Researcher: The target is the bacterial addiction module toxin RelE: MKYKIEITEDVKTDLSWFKAQERKEILTGIKEQLLHEPMKETRNRKKLRDNSVAPWELRLGKYRIFYQVDNDIVTVVVISVGMKKHNILYIRGKEIKI

The starting nanobody, numbered sequentially along its chain, is: QVQLVESGGGVVQAGGSLRLSCAASGSTSNIFQMAWYRQAPGNVRRLVAAINVIRGAINYEDSVRGRFTISRDNAENTVSLQMNSLKPEDTAIYYCNVEYLDGEILEYKDSWGQGTQVTVSS

Predicted structure:
């Protein structure tokens, strides 16, 4: 089953903090990993505990993509995009604790 | 789809000034970057100046830094290039460009204007 992937205005802002090549890499990885079985836990897709960010995390190297899945409309909604540097998560240059 | 209309080109003597303008229309909410490129005869199209629409970050080609100023009018989705201290080497067709996100396929795309001629005479 193929999911539709949607990004929010907040994610567009998150992406503006990355270089053009990094944005392309992130979007390619999102499509490759989330079009199919976005709620199947893998090395790269993890269900997160209760938190204020999102129920799911996709790991693409140093990048972290936070998303939710609406199975009623077969849609993945990307919530936030950040990166890890020295095991600290940054979104828009700010440290975020989950 | 984003449509672009450039204006402001022309003929000017060395040391003079011109102001180029480019208006974006259509699906403008997904624009990430607006830019000016130029192409001299026999050469490839090269970046002159760019502005990130979301964060406002600006980048210039080294040869125009300090002489050219890119600016954006948020209310009209218009980007301008103020070109001062013009040199014959600045003679080229100048193209407006936008980079935008196609949300249907999640890919960055470019739209280009038709180009406007700038000629700087000695």

Modeller: All structures and effects on binding here come from computed models of the complex, not from measurements.

Researcher: The first mutant combines S29→A in CDR1 with G103→K and L106→H in CDR3. S29 grazes target K12, G103 has no steady partner, and L106 rests against target I5 and K31, with a backbone hydrogen bond to K31. How does it fare?

Modeller: It ranks lower, so the start remains the running best. No reliable pose emerges to show which substitution is responsible.

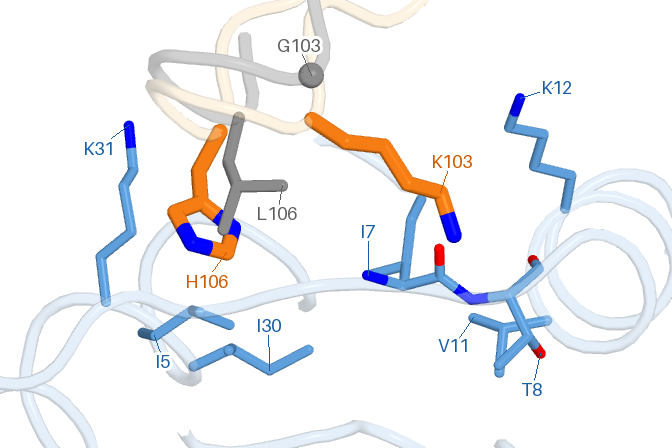
L106→H and G103→K on the earlier pose near target I5, I7 and K31, with old side chains gray, new ones orange and target residues blue. In every panel, a dashed line is a polar contact in that particular model; a bond that most other predictions lack is treated as absent in the text.

Researcher: What about L101→W and Y108→Q in CDR3? L101 touches target I7, and Y108 lies against target R23 and L27.

Modeller: The rank is about level, and neither is kept. W101 reaches target I7 and L27, while Q108 touches target A20 and hydrogen-bonds to R23. Binder N52 gains a hydrogen bond to the target's S16 backbone. Gains and losses may cancel.

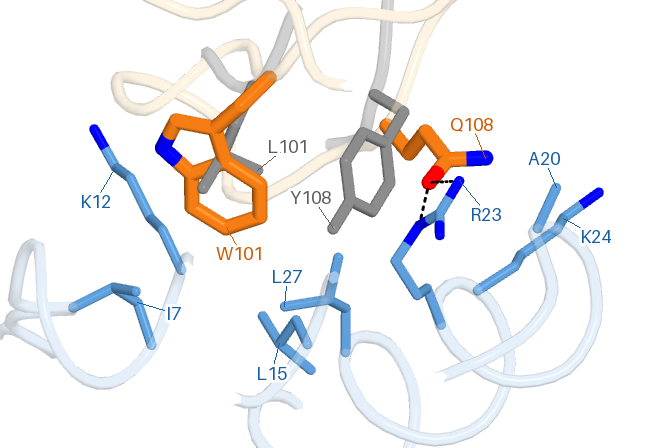
Y108→Q and L101→W near target I7, A20, R23 and L27.

Researcher: Next come F32→V, R55→K and I105→P. F32, in CDR1, contacts target K12, L15 and R23. R55, in CDR2, meets target S16 and W17, and I105 has a backbone hydrogen bond to target K31.

Modeller: This mutant ranks lower and is dropped. Its placement is uncertain, though proline may distort the CDR3 backbone.

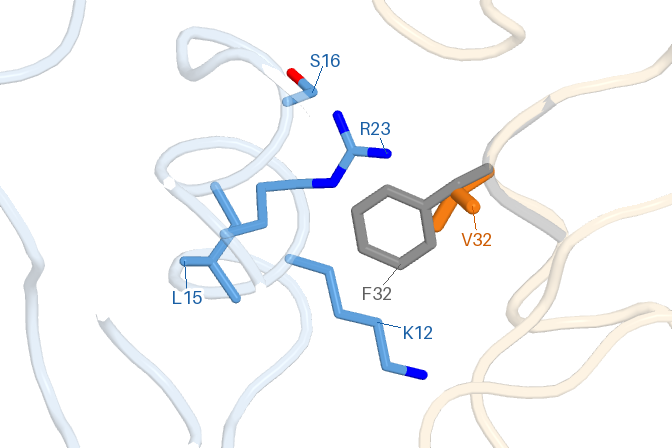
F32→V on the earlier pose, near target K12, L15 and R23.

Researcher: And F32→D, I54→L and L106→Y? F32 and L106 have the same partners as before, and I54, in CDR2, touches T13 and S16 on a target helix.

Modeller: It ranks lower too, with no dependable pose. The three effects cannot be separated.

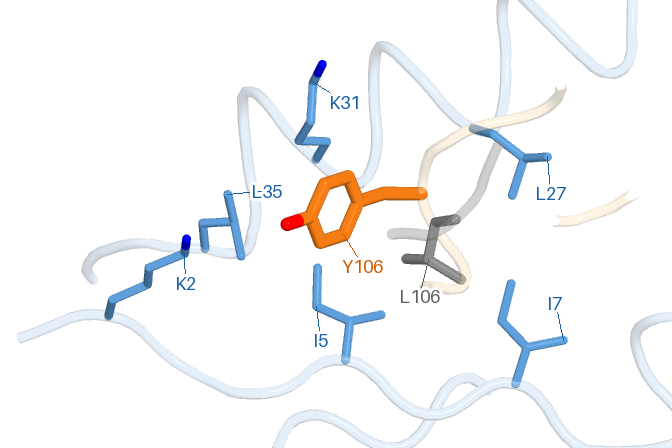
L106→Y near target I5, I7, L27 and K31.

Researcher: What happens with F32→Q and I54→K, replacing hydrophobic contacts along target K12 to S16 and at R23?

Modeller: The pair ranks far higher and becomes the running best. Q32 hydrogen-bonds to the target's K12 backbone and touches R23, while K54 forms a salt bridge with target E9 and leans on K12. Binder N52 now meets target S16 and binder D110 pairs with target K24, although L101 loosens from target I7. Polar side chains may suit this charged surface, but neither substitution can be credited alone.

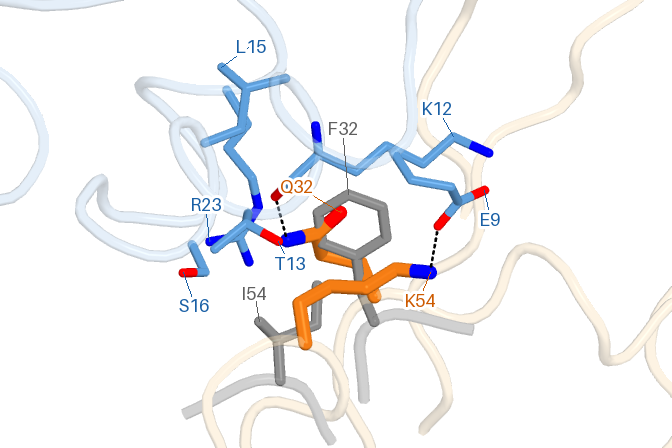
F32→Q and I54→K near target E9, K12 and R23.

Researcher: Then K54→S, E99→Q and L106→D? K54 and E99 form salt bridges with target E9 and R23 respectively, and L106 sits against target I5, I7 and K31.

Modeller: That ranks far lower and has no convincing pose. Removing both bridging charges and putting an acid beside two isoleucines could each contribute.

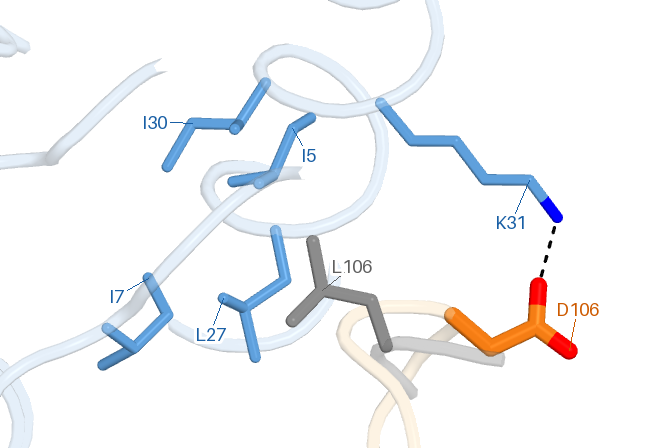
L106→D near target I5, I7 and K31.

Researcher: How about K54→F, L101→R and Y108→F? K54 pairs with target E9, L101 brushes target I7, K12 and L27, and Y108 contacts target L15, R23, K24 and L27.

Modeller: They rank far lower, and the binder's position is unresolved. Phenylalanine cannot keep the salt bridge, and arginine may be repelled by target K12.

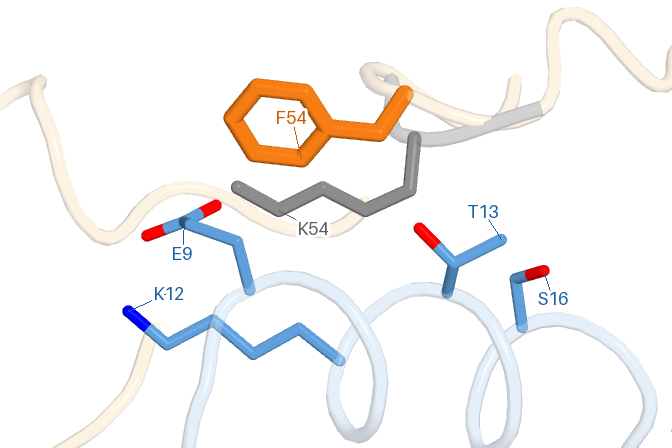
K54→F on the earlier pose, near target E9 and K12.

Researcher: What does R55→W do alone? The arginine lies against target S16 and W17 and hydrogen-bonds to the S16 backbone.

Modeller: It ranks far lower, without a trustworthy pose. A rigid, bulky ring probably cannot replace arginine's flexible reach and hydrogen bonding here.

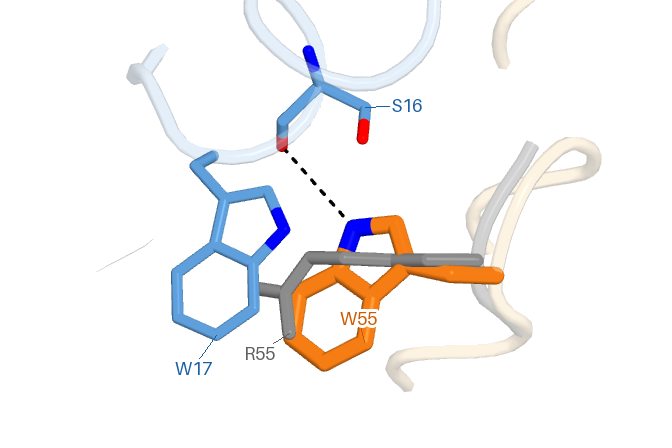
R55→W beside target S16 and W17.

Researcher: And K54→F with E99→H, at the salt bridges to target E9 and R23?

Modeller: Again the mutant ranks far lower and cannot be placed reliably. The lost charge pairing is a plausible cause, though each position's share is unknown.

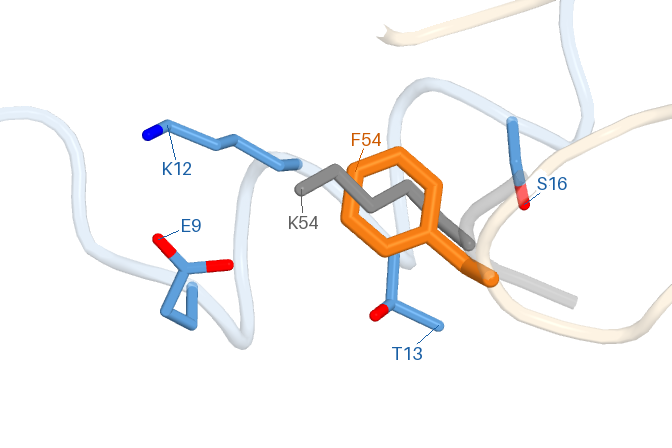
K54→F on the earlier pose, near target E9, T13 and S16.

Researcher: Next are R55→Y, L106→W and Y108→H. The old residues' target partners include W17, I5 and R23, respectively.

Modeller: The rank is far lower, with no settled pose. Tyrosine at 55 may share tryptophan's difficulty there, but the other substitutions could matter too.

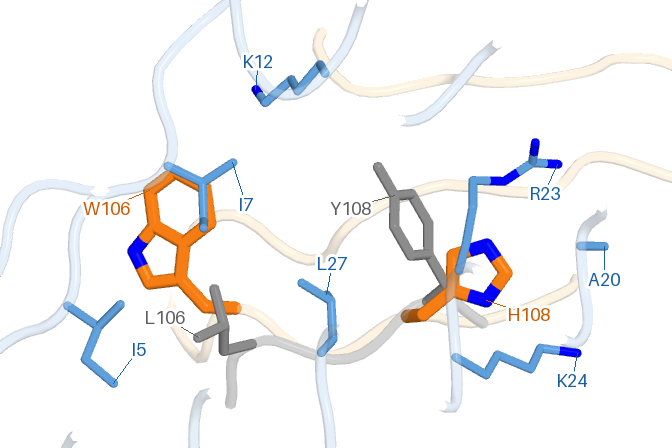
L106→W and Y108→H on the earlier pose, near target I5, I7, R23 and L27.

Researcher: What of K54→N and E107→F? K54 makes a salt bridge to target E9, and E107 makes one to target K31.

Modeller: Together they rank far lower. N54 only grazes target E9, K12 and T13, and F107 only skims target L27, T28 and K31. Trading salt bridges for such faint contacts likely explains the drop.

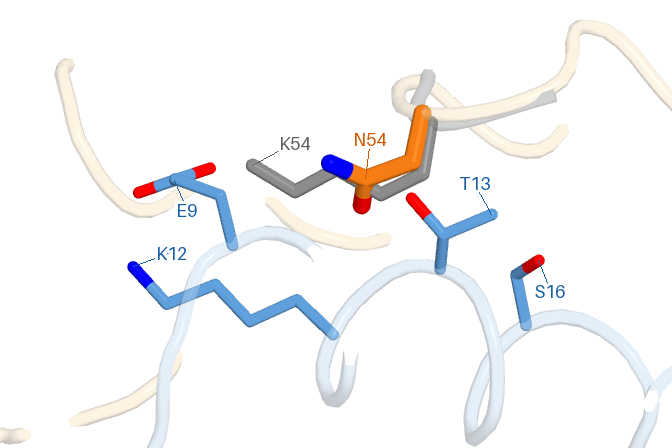
K54→N near target E9, K12 and T13.

Researcher: Now take Q32→I, I105→R and Y108→Q. Q32 bonds to the target's K12 backbone, I105 has its backbone bond to target K31, and Y108 covers target L15, R23, K24 and L27.

Modeller: This ranks higher, and all three enter the running best. I32 contacts target S16 and R23, R105 keeps the backbone bond, and Q108 touches target A20, R23 and K24 while hydrogen-bonding to R23. Binder N52 replaces R55 in bonding to the target's S16 backbone, and K54 shifts from target K12 to S16. Glutamine's new hydrogen bond may help, though this mutant does not isolate it.

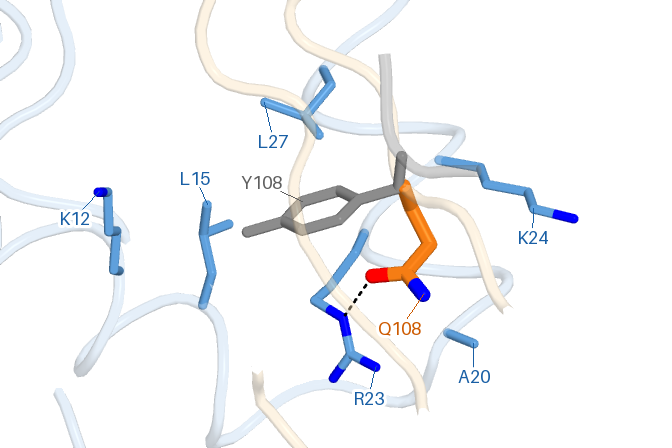
Y108→Q near target A20, R23 and K24.

Researcher: What about R55→M, L106→M and Q108→F? R55 rests on target W17, L106 on target I5, L27 and K31, and Q108 bonds to target R23.

Modeller: They rank far lower, leaving the pose in doubt. Losing the polar groups at 55 and 108 is one possible reason.

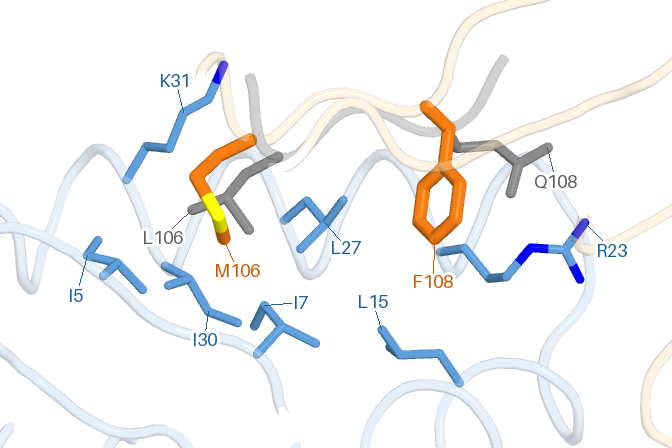
L106→M and Q108→F near target I5, R23, L27 and K31.

Researcher: And L106→F alone, where leucine touches target I5, L27 and K31 and has a backbone bond to K31?

Modeller: The rank is essentially unchanged, so leucine stays. Phenylalanine also reaches target I7 and I30 but lacks the backbone bond. This hydrophobic patch seems to accept the ring without rewarding it.

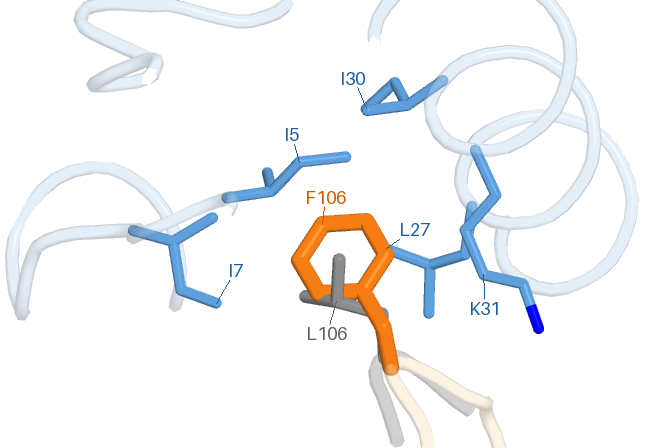
L106→F among target I5, I7, L27, I30 and K31.

Researcher: How do I32→D, K54→V and Q108→F fare? I32 meets target S16 and R23, K54 pairs with target E9, and Q108 bonds to target R23.

Modeller: They rank far lower, and no clear arrangement is predicted. Valine and phenylalanine cannot make those polar interactions, which may account for it.

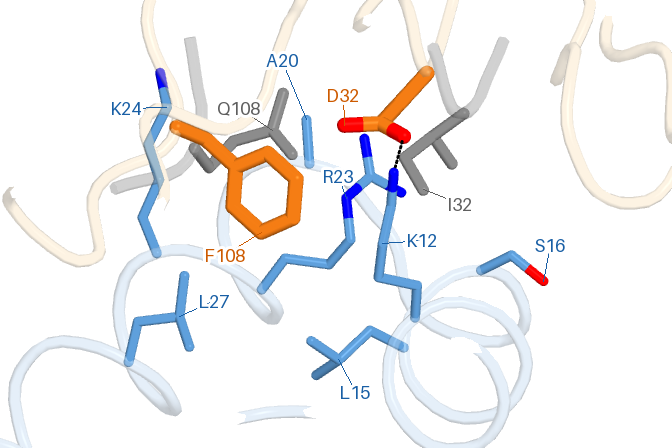
Q108→F and I32→D near target S16, A20 and R23.

Researcher: What if Q108→Y restores the original residue, where glutamine contacts target A20, R23 and K24?

Modeller: The reversion ranks far lower. Tyrosine lies against target L15, R23 and L27 without the hydrogen bond to R23, suggesting that bond matters. Glutamine's advantage may depend on its neighbors, since it brought no net gain earlier alongside L101→W.

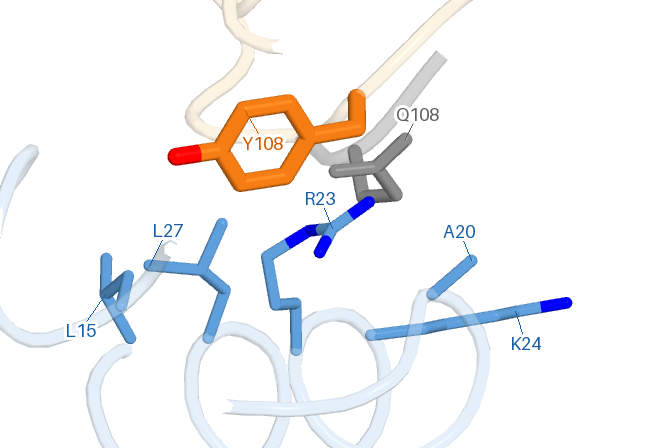
Q108→Y near target L15, A20, R23 and L27.

Researcher: Then L101→S with L106→V? L101 now touches target K12, and L106 touches target I5, L27 and K31.

Modeller: This mutant ranks far lower and lacks a credible pose. The shorter side chains may leave CDR3 too little hydrophobic contact.

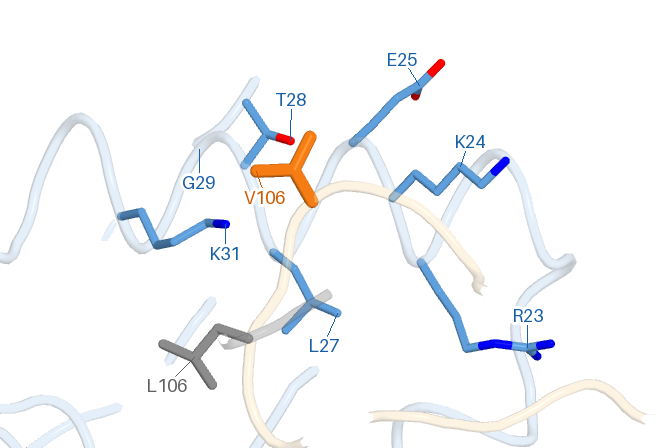
L106→V on the earlier pose, near target L27, T28 and K31.

Researcher: What does G103→L do, given that the glycine has no steady contact with the target?

Modeller: It ranks higher and joins the running best. L103 settles against target I7, although binder L106 loses its backbone bond to target K31. The added hydrophobic contact probably outweighs that loss.

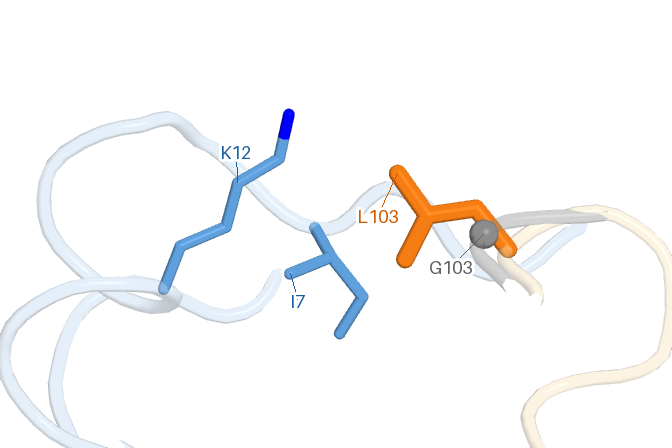
G103→L near target I7 and K12.

Researcher: And L101→P, replacing the leucine against target K12?

Modeller: That ranks far lower and is discarded. P101 only brushes target L27, and binder K54 loses contact with target T13. Proline may reshape the loop as well as remove leucine's contact.

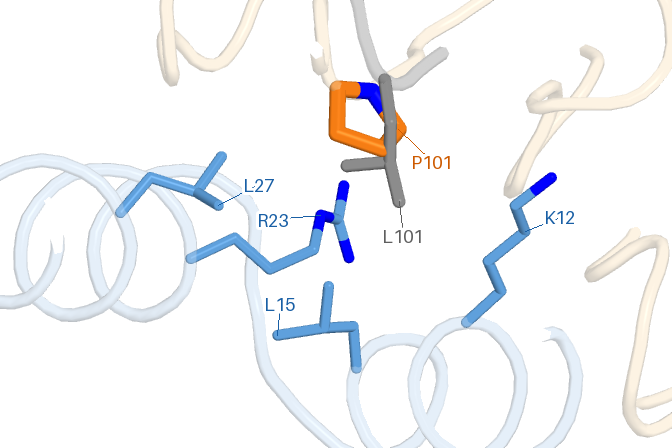
L101→P near target K12 and L27.

Researcher: Which design is best overall?

Modeller: The one carrying F32→I, I54→K, G103→L, I105→R and Y108→Q. It ranks far higher than the start and has a confidently predicted interface: QVQLVESGGGVVQAGGSLRLSCAASGSTSNIIQMAWYRQAPGNVRRLVAAINVKRGAINYEDSVRGRFTISRDNAENTVSLQMNSLKPEDTAIYYCNVEYLDLERLEQKDSWGQGTQVTVSS

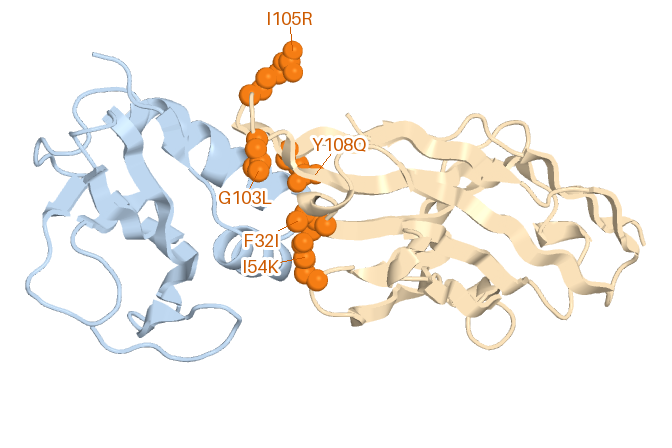
The final complex, with the target pale blue, the binder pale orange and side chains that differ from the start as orange spheres.

Researcher: So what does this target want from a binder?

Modeller: The predictions favor hydrophobic CDR3 side chains over the target's I5, I7, L27 and I30: leucine at 103, and leucine or phenylalanine at 106. Along the target's helices they favor mostly polar partners, with binder Q108 and E99 engaging target R23, E107 pairing with target K31, and R55 lying against target S16 and W17. The evidence for R55, L103 and Q108 is clearest, because single substitutions isolate them.

Lysine is favored at binder position 54, though it only ever changes alongside other residues, and in the final model it touches target T13 and S16 without the earlier salt bridge to E9. Position 32 accommodates glutamine or isoleucine, and 105 makes a backbone hydrogen bond as either isoleucine or arginine.

The predictions disfavor tryptophan at 55, proline at 101 and a return to tyrosine at 108. Less certainly, since the evidence comes from combined substitutions, they also disfavor removing the charges at 54, 99 and 107, or making 106 small or polar.